# Changing a minibinder against a jacalin-type lectin domain protein

The target is a jacalin-type lectin domain-containing protein from Gammaproteobacteria.

Target sequence: MKKLLLMMLTCFSAGAIAAQFEAGNSGGGGGVAFFDNPPNDFLQLDRVTLCGGRLVDSVEVVYIDGSGNVYSYGKHGGNGGSCKTLNFMSGEYISKVSGKSGSEVDSLTITTNMGRTLSVGGSGGDSGFLYTGNGQFQIVGFKGRSGSRIDAIGVVYLQTY

Starting binder sequence: MKKEMTEQEAHDVAAEKYGLTAAIVFQIYLDRYNGPKDEEELGSPEEVYKEFEEELEEYLKEQ

Predicted starting complex, target first:
Amino acid sequence: MKKLLLMMLTCFSAGAIAAQFEAGNSGGGGGVAFFDNPPNDFLQLDRVTLCGGRLVDSVEVVYIDGSGNVYSYGKHGGNGGSCKTLNFMSGEYISKVSGKSGSEVDSLTITTNMGRTLSVGGSGGDSGFLYTGNGQFQIVGFKGRSGSRIDAIGVVYLQTY
Amino acid sequence: MKKEMTEQEAHDVAAEKYGLTAAIVFQIYLDRYNGPKDEEELGSPEEVYKEFEEELEEYLKEQ
């Protein structure tokens, strides 16, 4: 643990090979674990679809690799709720992931570096969460727990330099 | 309770003092600090931030 920060800060200084990190687990213990694993040649996000109603029902992230091919990490969660999609522009990345949670994830908002937002879910939840990213540490996917809905959520980072 | 720093307050302190990238690194550091631990062994945000700041300040002296 005490050397973790030095490793990360060395990557800052060196202008690094892409390194992968994660943060958060906002929500409860139900469902099954999931983790969006970016490839080594990840280029950028293509789109994100969130579905929700009173709670967050599902998340799905689609990315573009270095060859220009488009892939989904897979849909996590179930088929409920109403769905919204944000299609990313060139150079656009997620700079914030925020919301509310309790035993499950009540609401979820994605904010991009270009000021665009995408939100689903309701007004419930006792605990707020906020995960930030930037150009150097881009949020490139989600992790957490899911079943018929999203039980817990956190973020996957890719350090680009 | 009001005297002890929350996770968000620690993030905001890091951002103000060292910049947004340091705040992001703190969030990753906190996750790794507490990741494999049982709930009763978790470091509070304030405890973890103090260790994070010590390591960061030591790193900055070496630059």

All structures and effects on binding described here are computed, and none has been measured.

## V25Y and R32H

What happens when the binder's second helix takes both V25Y and R32H? The mutant ranks far lower than the start, which remains the working design. V25 originally rests against target M8 and F137, and R32 against target M1, L4 and F21, but the mutant has no reliable placement on the target. Tyrosine may be too bulky here, though either change could be responsible.

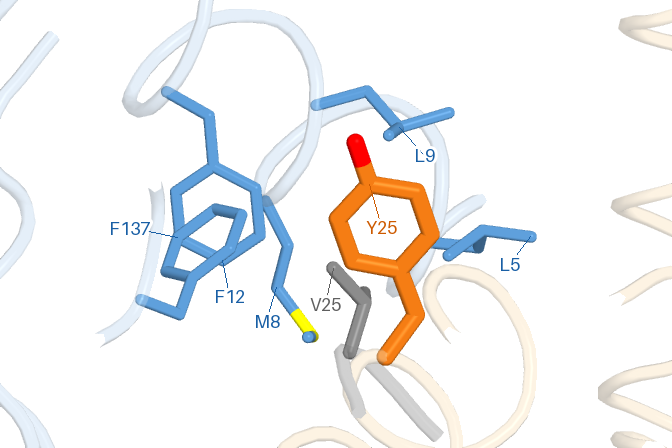
V25Y is shown near target M8 and F137, with the old side chain gray, the new one orange and target residues blue. In every panel, a dashed line is a polar contact in that particular model; a bond that most other predictions lack is treated as absent in the text.

## F52M

Can methionine stand in for phenylalanine in the third helix? F52M is expected to hurt greatly and is dropped. The binder's F52 lies against target L5, and with methionine the complex cannot be modelled with confidence. Both side chains are hydrophobic, so the ring's size or rigidity probably matters.

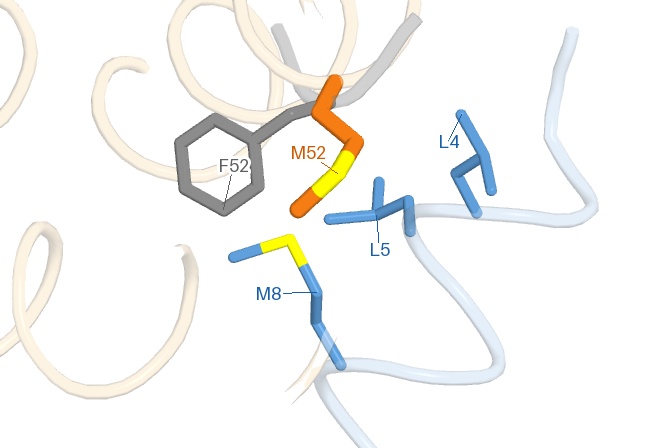
F52M is shown beside target L4, L5 and M8.

## V25T and I28V

How does the second helix respond to V25T with I28V? The pair makes a much poorer predicted binder and is set aside. Both original residues touch target M8 and F137, and I28 also reaches target F21 and Y157. No dependable pose emerges for the mutant. Adding a hydroxyl or removing a carbon could each disturb this hydrophobic patch.

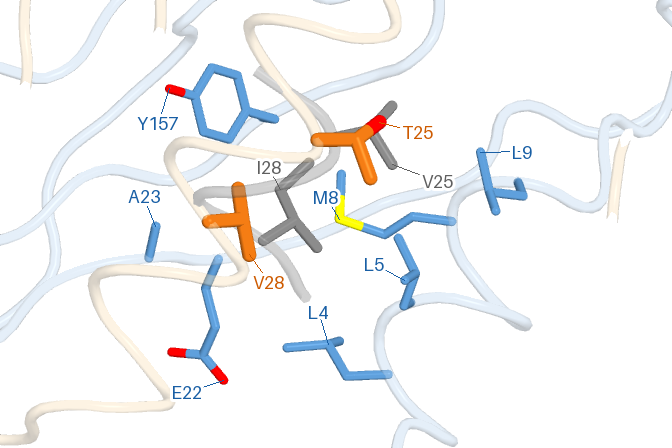
V25T and I28V appear with target residues including M8, A23 and Y157.

## E57K

What does reversing a charge in the third helix with E57K do? The ranking hardly moves, and the working design keeps E57. Neither glutamate nor lysine makes a lasting contact with the target, which probably explains the indifference.

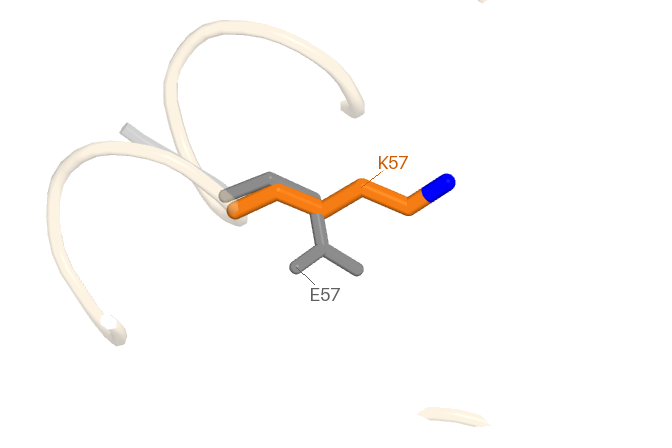
E57K is shown with no target residue near enough to draw.

## Q27N

What if Q27N shortens an amide side chain in the second helix? The mutant ranks about level with the working design and is not adopted. Q27 hydrogen-bonds to target Y157 and the backbone of target L130 and T132, and lies against target Y131. Asparagine only grazes target A23. The contacts do not explain why so much can be lost at so little cost.

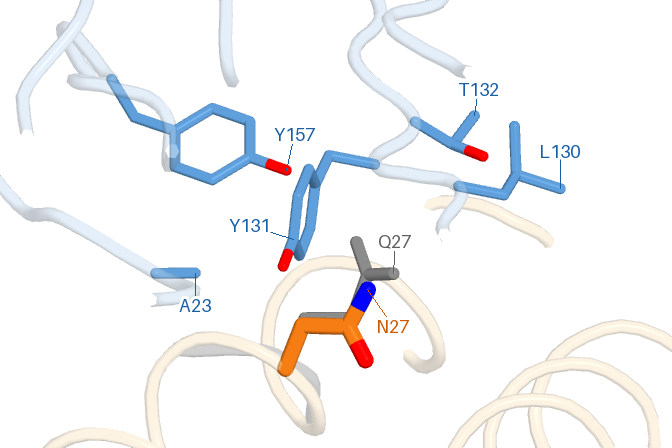
Q27N appears among target A23, L130, Y131, T132 and Y157.

## I24L

Does moving a side-chain branch, through I24L in the second helix, make a difference? The modelled interface deteriorates sharply, so isoleucine stays. I24 nestles among target T132, G133, N134, F137 and Y157, whereas the leucine mutant finds no convincing position. Since the two residues are isomers, the site seems to select for shape.

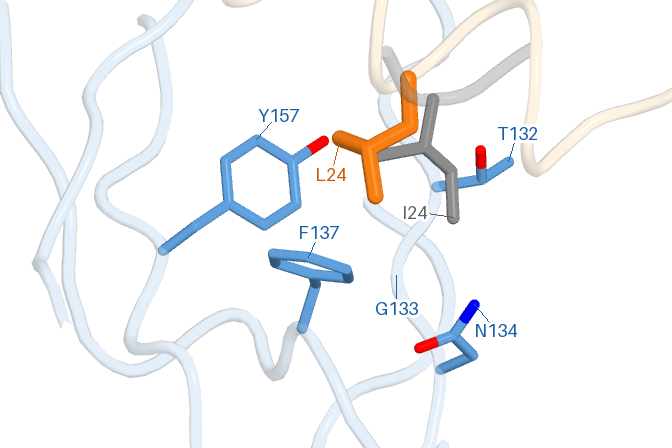
I24L is drawn with target T132, G133, N134, F137 and Y157.

## V25L

How does V25L, one carbon larger, fare at the next position? It ranks higher and becomes the working design. Valine touches target M8 and F137, while leucine keeps only F137. Elsewhere, however, binder Y29 gains contact with target M8, and binder E55 with target L4. Leucine may let the helices settle more favorably, remaining nonpolar without the bulk of tyrosine.

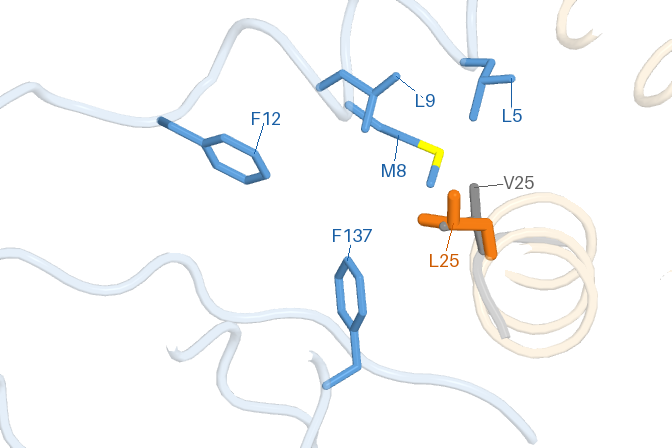
V25L is shown near target L5, M8, L9, F12 and F137.

## R32A and L42R

What comes of pairing R32A in the second helix with L42R in a loop? The modelled interface improves, and both changes join V25L in the working design. R32 lies along target L4, M8 and F21, while alanine touches just L4. Position 42 has no persistent target contact before or after. Removing a long, charged side chain from hydrophobic surroundings may help, but neither change is tested alone.

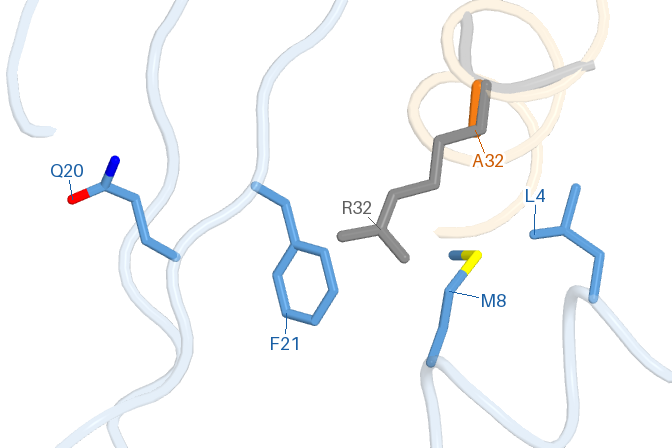
R32A appears beside target L4, M8, Q20 and F21.

## H11Y and Q27E

What about H11Y in the first helix together with Q27E? This mutant is a far poorer predicted binder and is discarded. Tyrosine keeps histidine's hydrogen bond to target T132 but not its snug contact there. Glutamate gives up glutamine's interactions with target L130, Y131, T132 and Y157, and merely brushes target A23. Binder Q8 and L20 also part from target L130 and T132, respectively. Glutamate's charge and lack of a hydrogen-bond donor may suit this strand poorly, though H11Y could contribute.

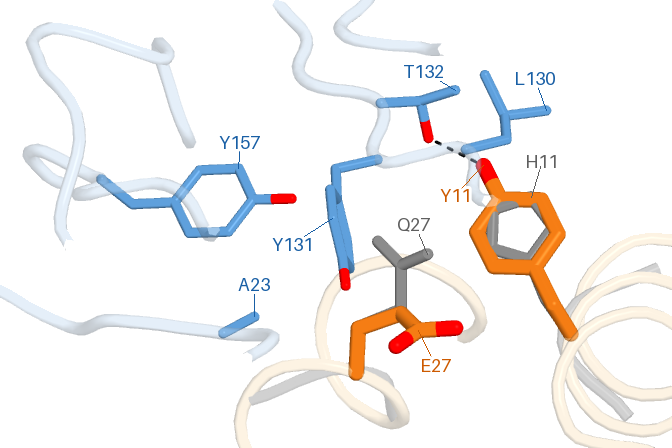
H11Y and Q27E are drawn with target A23, L130, Y131, T132 and Y157.

## T21L and I28N

Suppose T21L makes one site in the second helix nonpolar while I28N makes another polar: what follows? The mutant ranks much lower, and neither change is kept. Binder T21 hydrogen-bonds to target N134 and touches target F137, while I28 sits among target M8, F21, F137 and Y157. The mutant's placement is too uncertain to read. Losing the hydroxyl and burying an amide are both plausible causes.

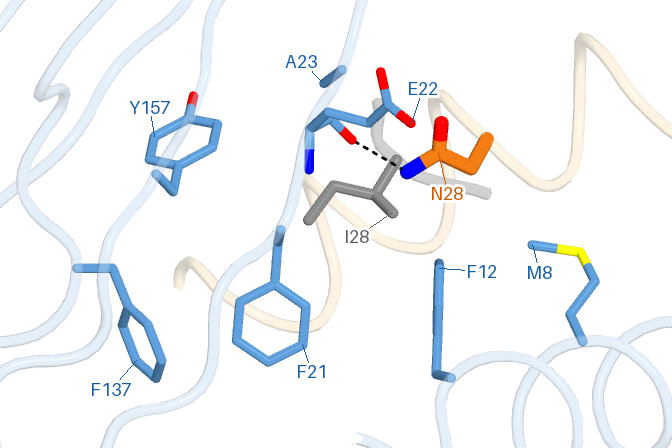
I28N is shown with target residues including M8, F21, F137 and Y157.

## E7D and Q27R

How do E7D in the first helix and Q27R fare together? They are expected to hurt, so the working design stands. E7 only skims target Y131, and aspartate makes no stable contact. Arginine still leans on target Y131 but forms none of glutamine's hydrogen bonds. Binder H11 also loses its bond to target T132, and binder D31 its packing against target E22. The longer arginine may displace its neighbors, although its effect is not isolated.

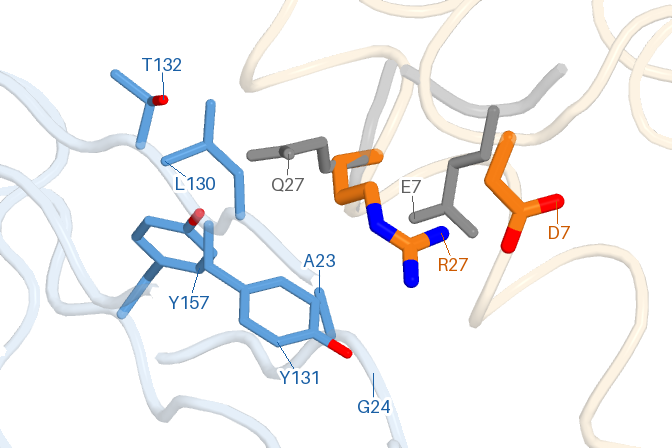
E7D and Q27R appear with target residues including L130, Y131, T132 and Y157.

## H11Y and Q27Y

And if H11Y is combined with Q27Y? The modelled interface deteriorates greatly, and the pair is left behind. Y11 preserves histidine's hydrogen bond and packing with target T132. Y27 meets target Y131 but lacks the bonds to target L130, T132 and Y157. Q27N sheds those bonds at little cost, so the added bulk of one or both rings may be the better explanation.

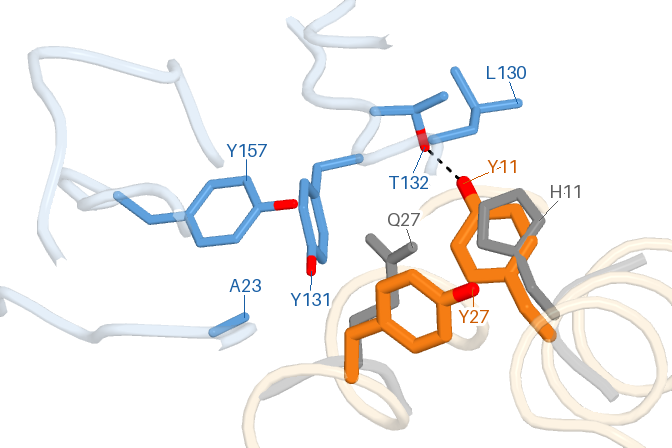
H11Y and Q27Y are shown near target A23, L130, Y131, T132 and Y157.

## Y29F

What does removing a hydroxyl through Y29F do in the second helix? Predicted binding is about the same, and the working design retains tyrosine. Either ring sits against target L4, L5 and M8, suggesting that the ring does the work and the hydroxyl adds little.

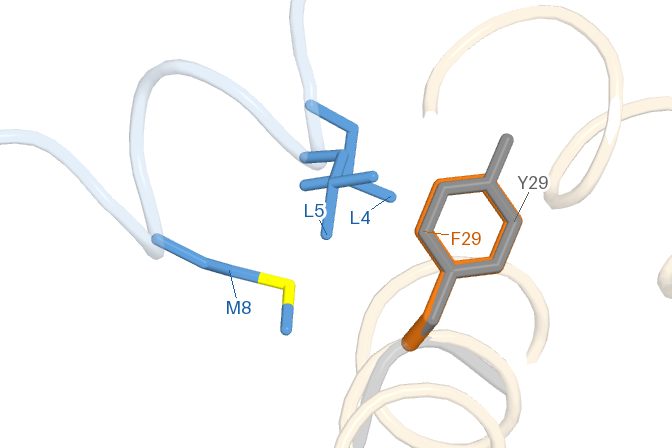
Y29F is drawn beside target L4, L5 and M8.

## D31T

What happens when D31T removes a negative charge from the second helix? The result is a better predicted binder, which becomes the working design. Aspartate forms a salt bridge with target K143 but also sits close to the negative target E22. Threonine keeps the packing against target E22 and A23 and the hydrogen bond to the backbone of target G24. Relief from repulsion may outweigh the loss of both the salt bridge and binder Q27's bonds to target T132 and Y157.

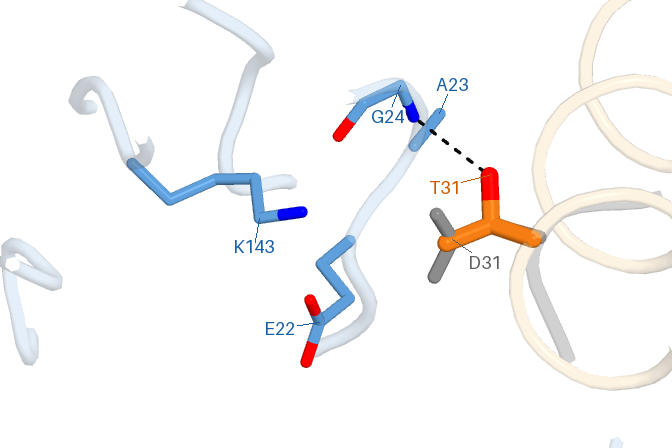
D31T appears with target E22, A23, G24 and K143.

## F52N

How does a small polar residue fare at position 52 in the third helix? F52N ranks far lower, so phenylalanine stays. Asparagine loses the ring's contact with target L5. Binder A32 and Y33 also leave target L4, and binder E55 loses its hydrogen bond to the backbone of target L5. Together with F52M, this suggests that the ring supports the surrounding interface.

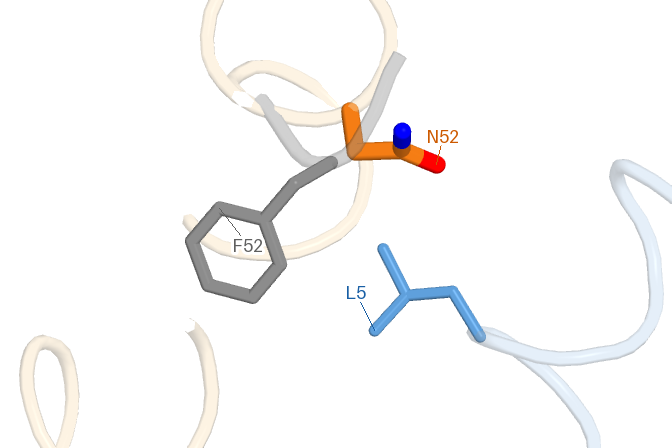
F52N is shown next to target L5.

## E7W and E54K

What is the effect of E7W in the first helix with E54K in the third? The pair is expected to hurt badly and is not carried forward. E54 forms a salt bridge with target K2, and E7 lightly touches target Y131; neither replacement holds a contact. Also lost are the link from binder Q8 to target L130, the bond from binder H11 to target T132 and the contact of binder Y29 with target M8. Lysine may repel target K2, but tryptophan could share the blame.

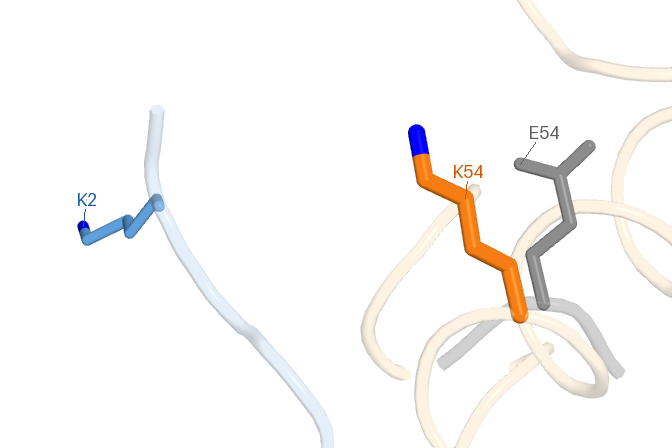
E54K is drawn beside target K2.

## The resulting design

The best design overall carries V25L, D31T, R32A and L42R. It ranks far higher than the start, and its interface is predicted with confidence.

Final binder sequence: MKKEMTEQEAHDVAAEKYGLTAAILFQIYLTAYNGPKDEEERGSPEEVYKEFEEELEEYLKEQ

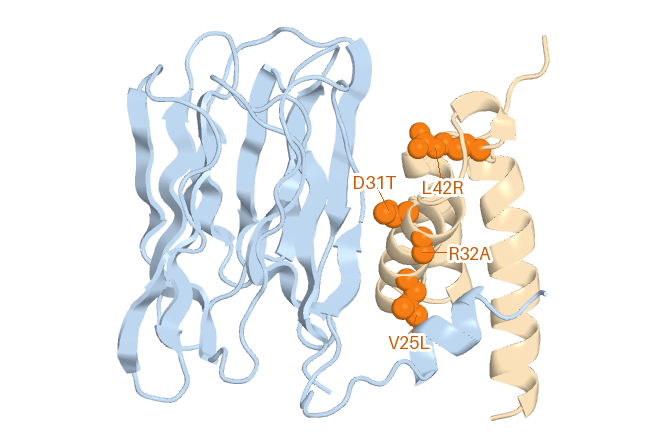
The whole final complex shows the target in pale blue and the binder in pale orange, with side chains that differ from the start as orange spheres.

## What this target wants from a binder

The predictions favor a hydrophobic face on the binder's second helix. Isoleucine suits position 24, against target T132 to N134, F137 and Y157. Leucine suits position 25, against target L9 and F137, while I28 meets target M8, F21 and Y157. Aromatic rings suit the target's helix around L5: tyrosine or phenylalanine at binder position 29, and phenylalanine at 52.

Around this core, the favored design places hydrogen-bonding side chains: binder H11 to target T132, T21 to target N134, Q27 to the backbone of target L130, and E55 to the backbone of target L4 and L5. Neutral threonine is preferred to aspartate at position 31, near target E22, while acidic E54 pairs with target K2. Alanine at 32 and arginine at 42 are supported only as a pair.

The predictions argue against leucine at binder position 24 and methionine or asparagine at 52. With less certainty, because these changes come in pairs, they also discourage tyrosine or threonine at 25, charged or bulky residues at 27, smaller or polar residues at 28, and lysine at 54.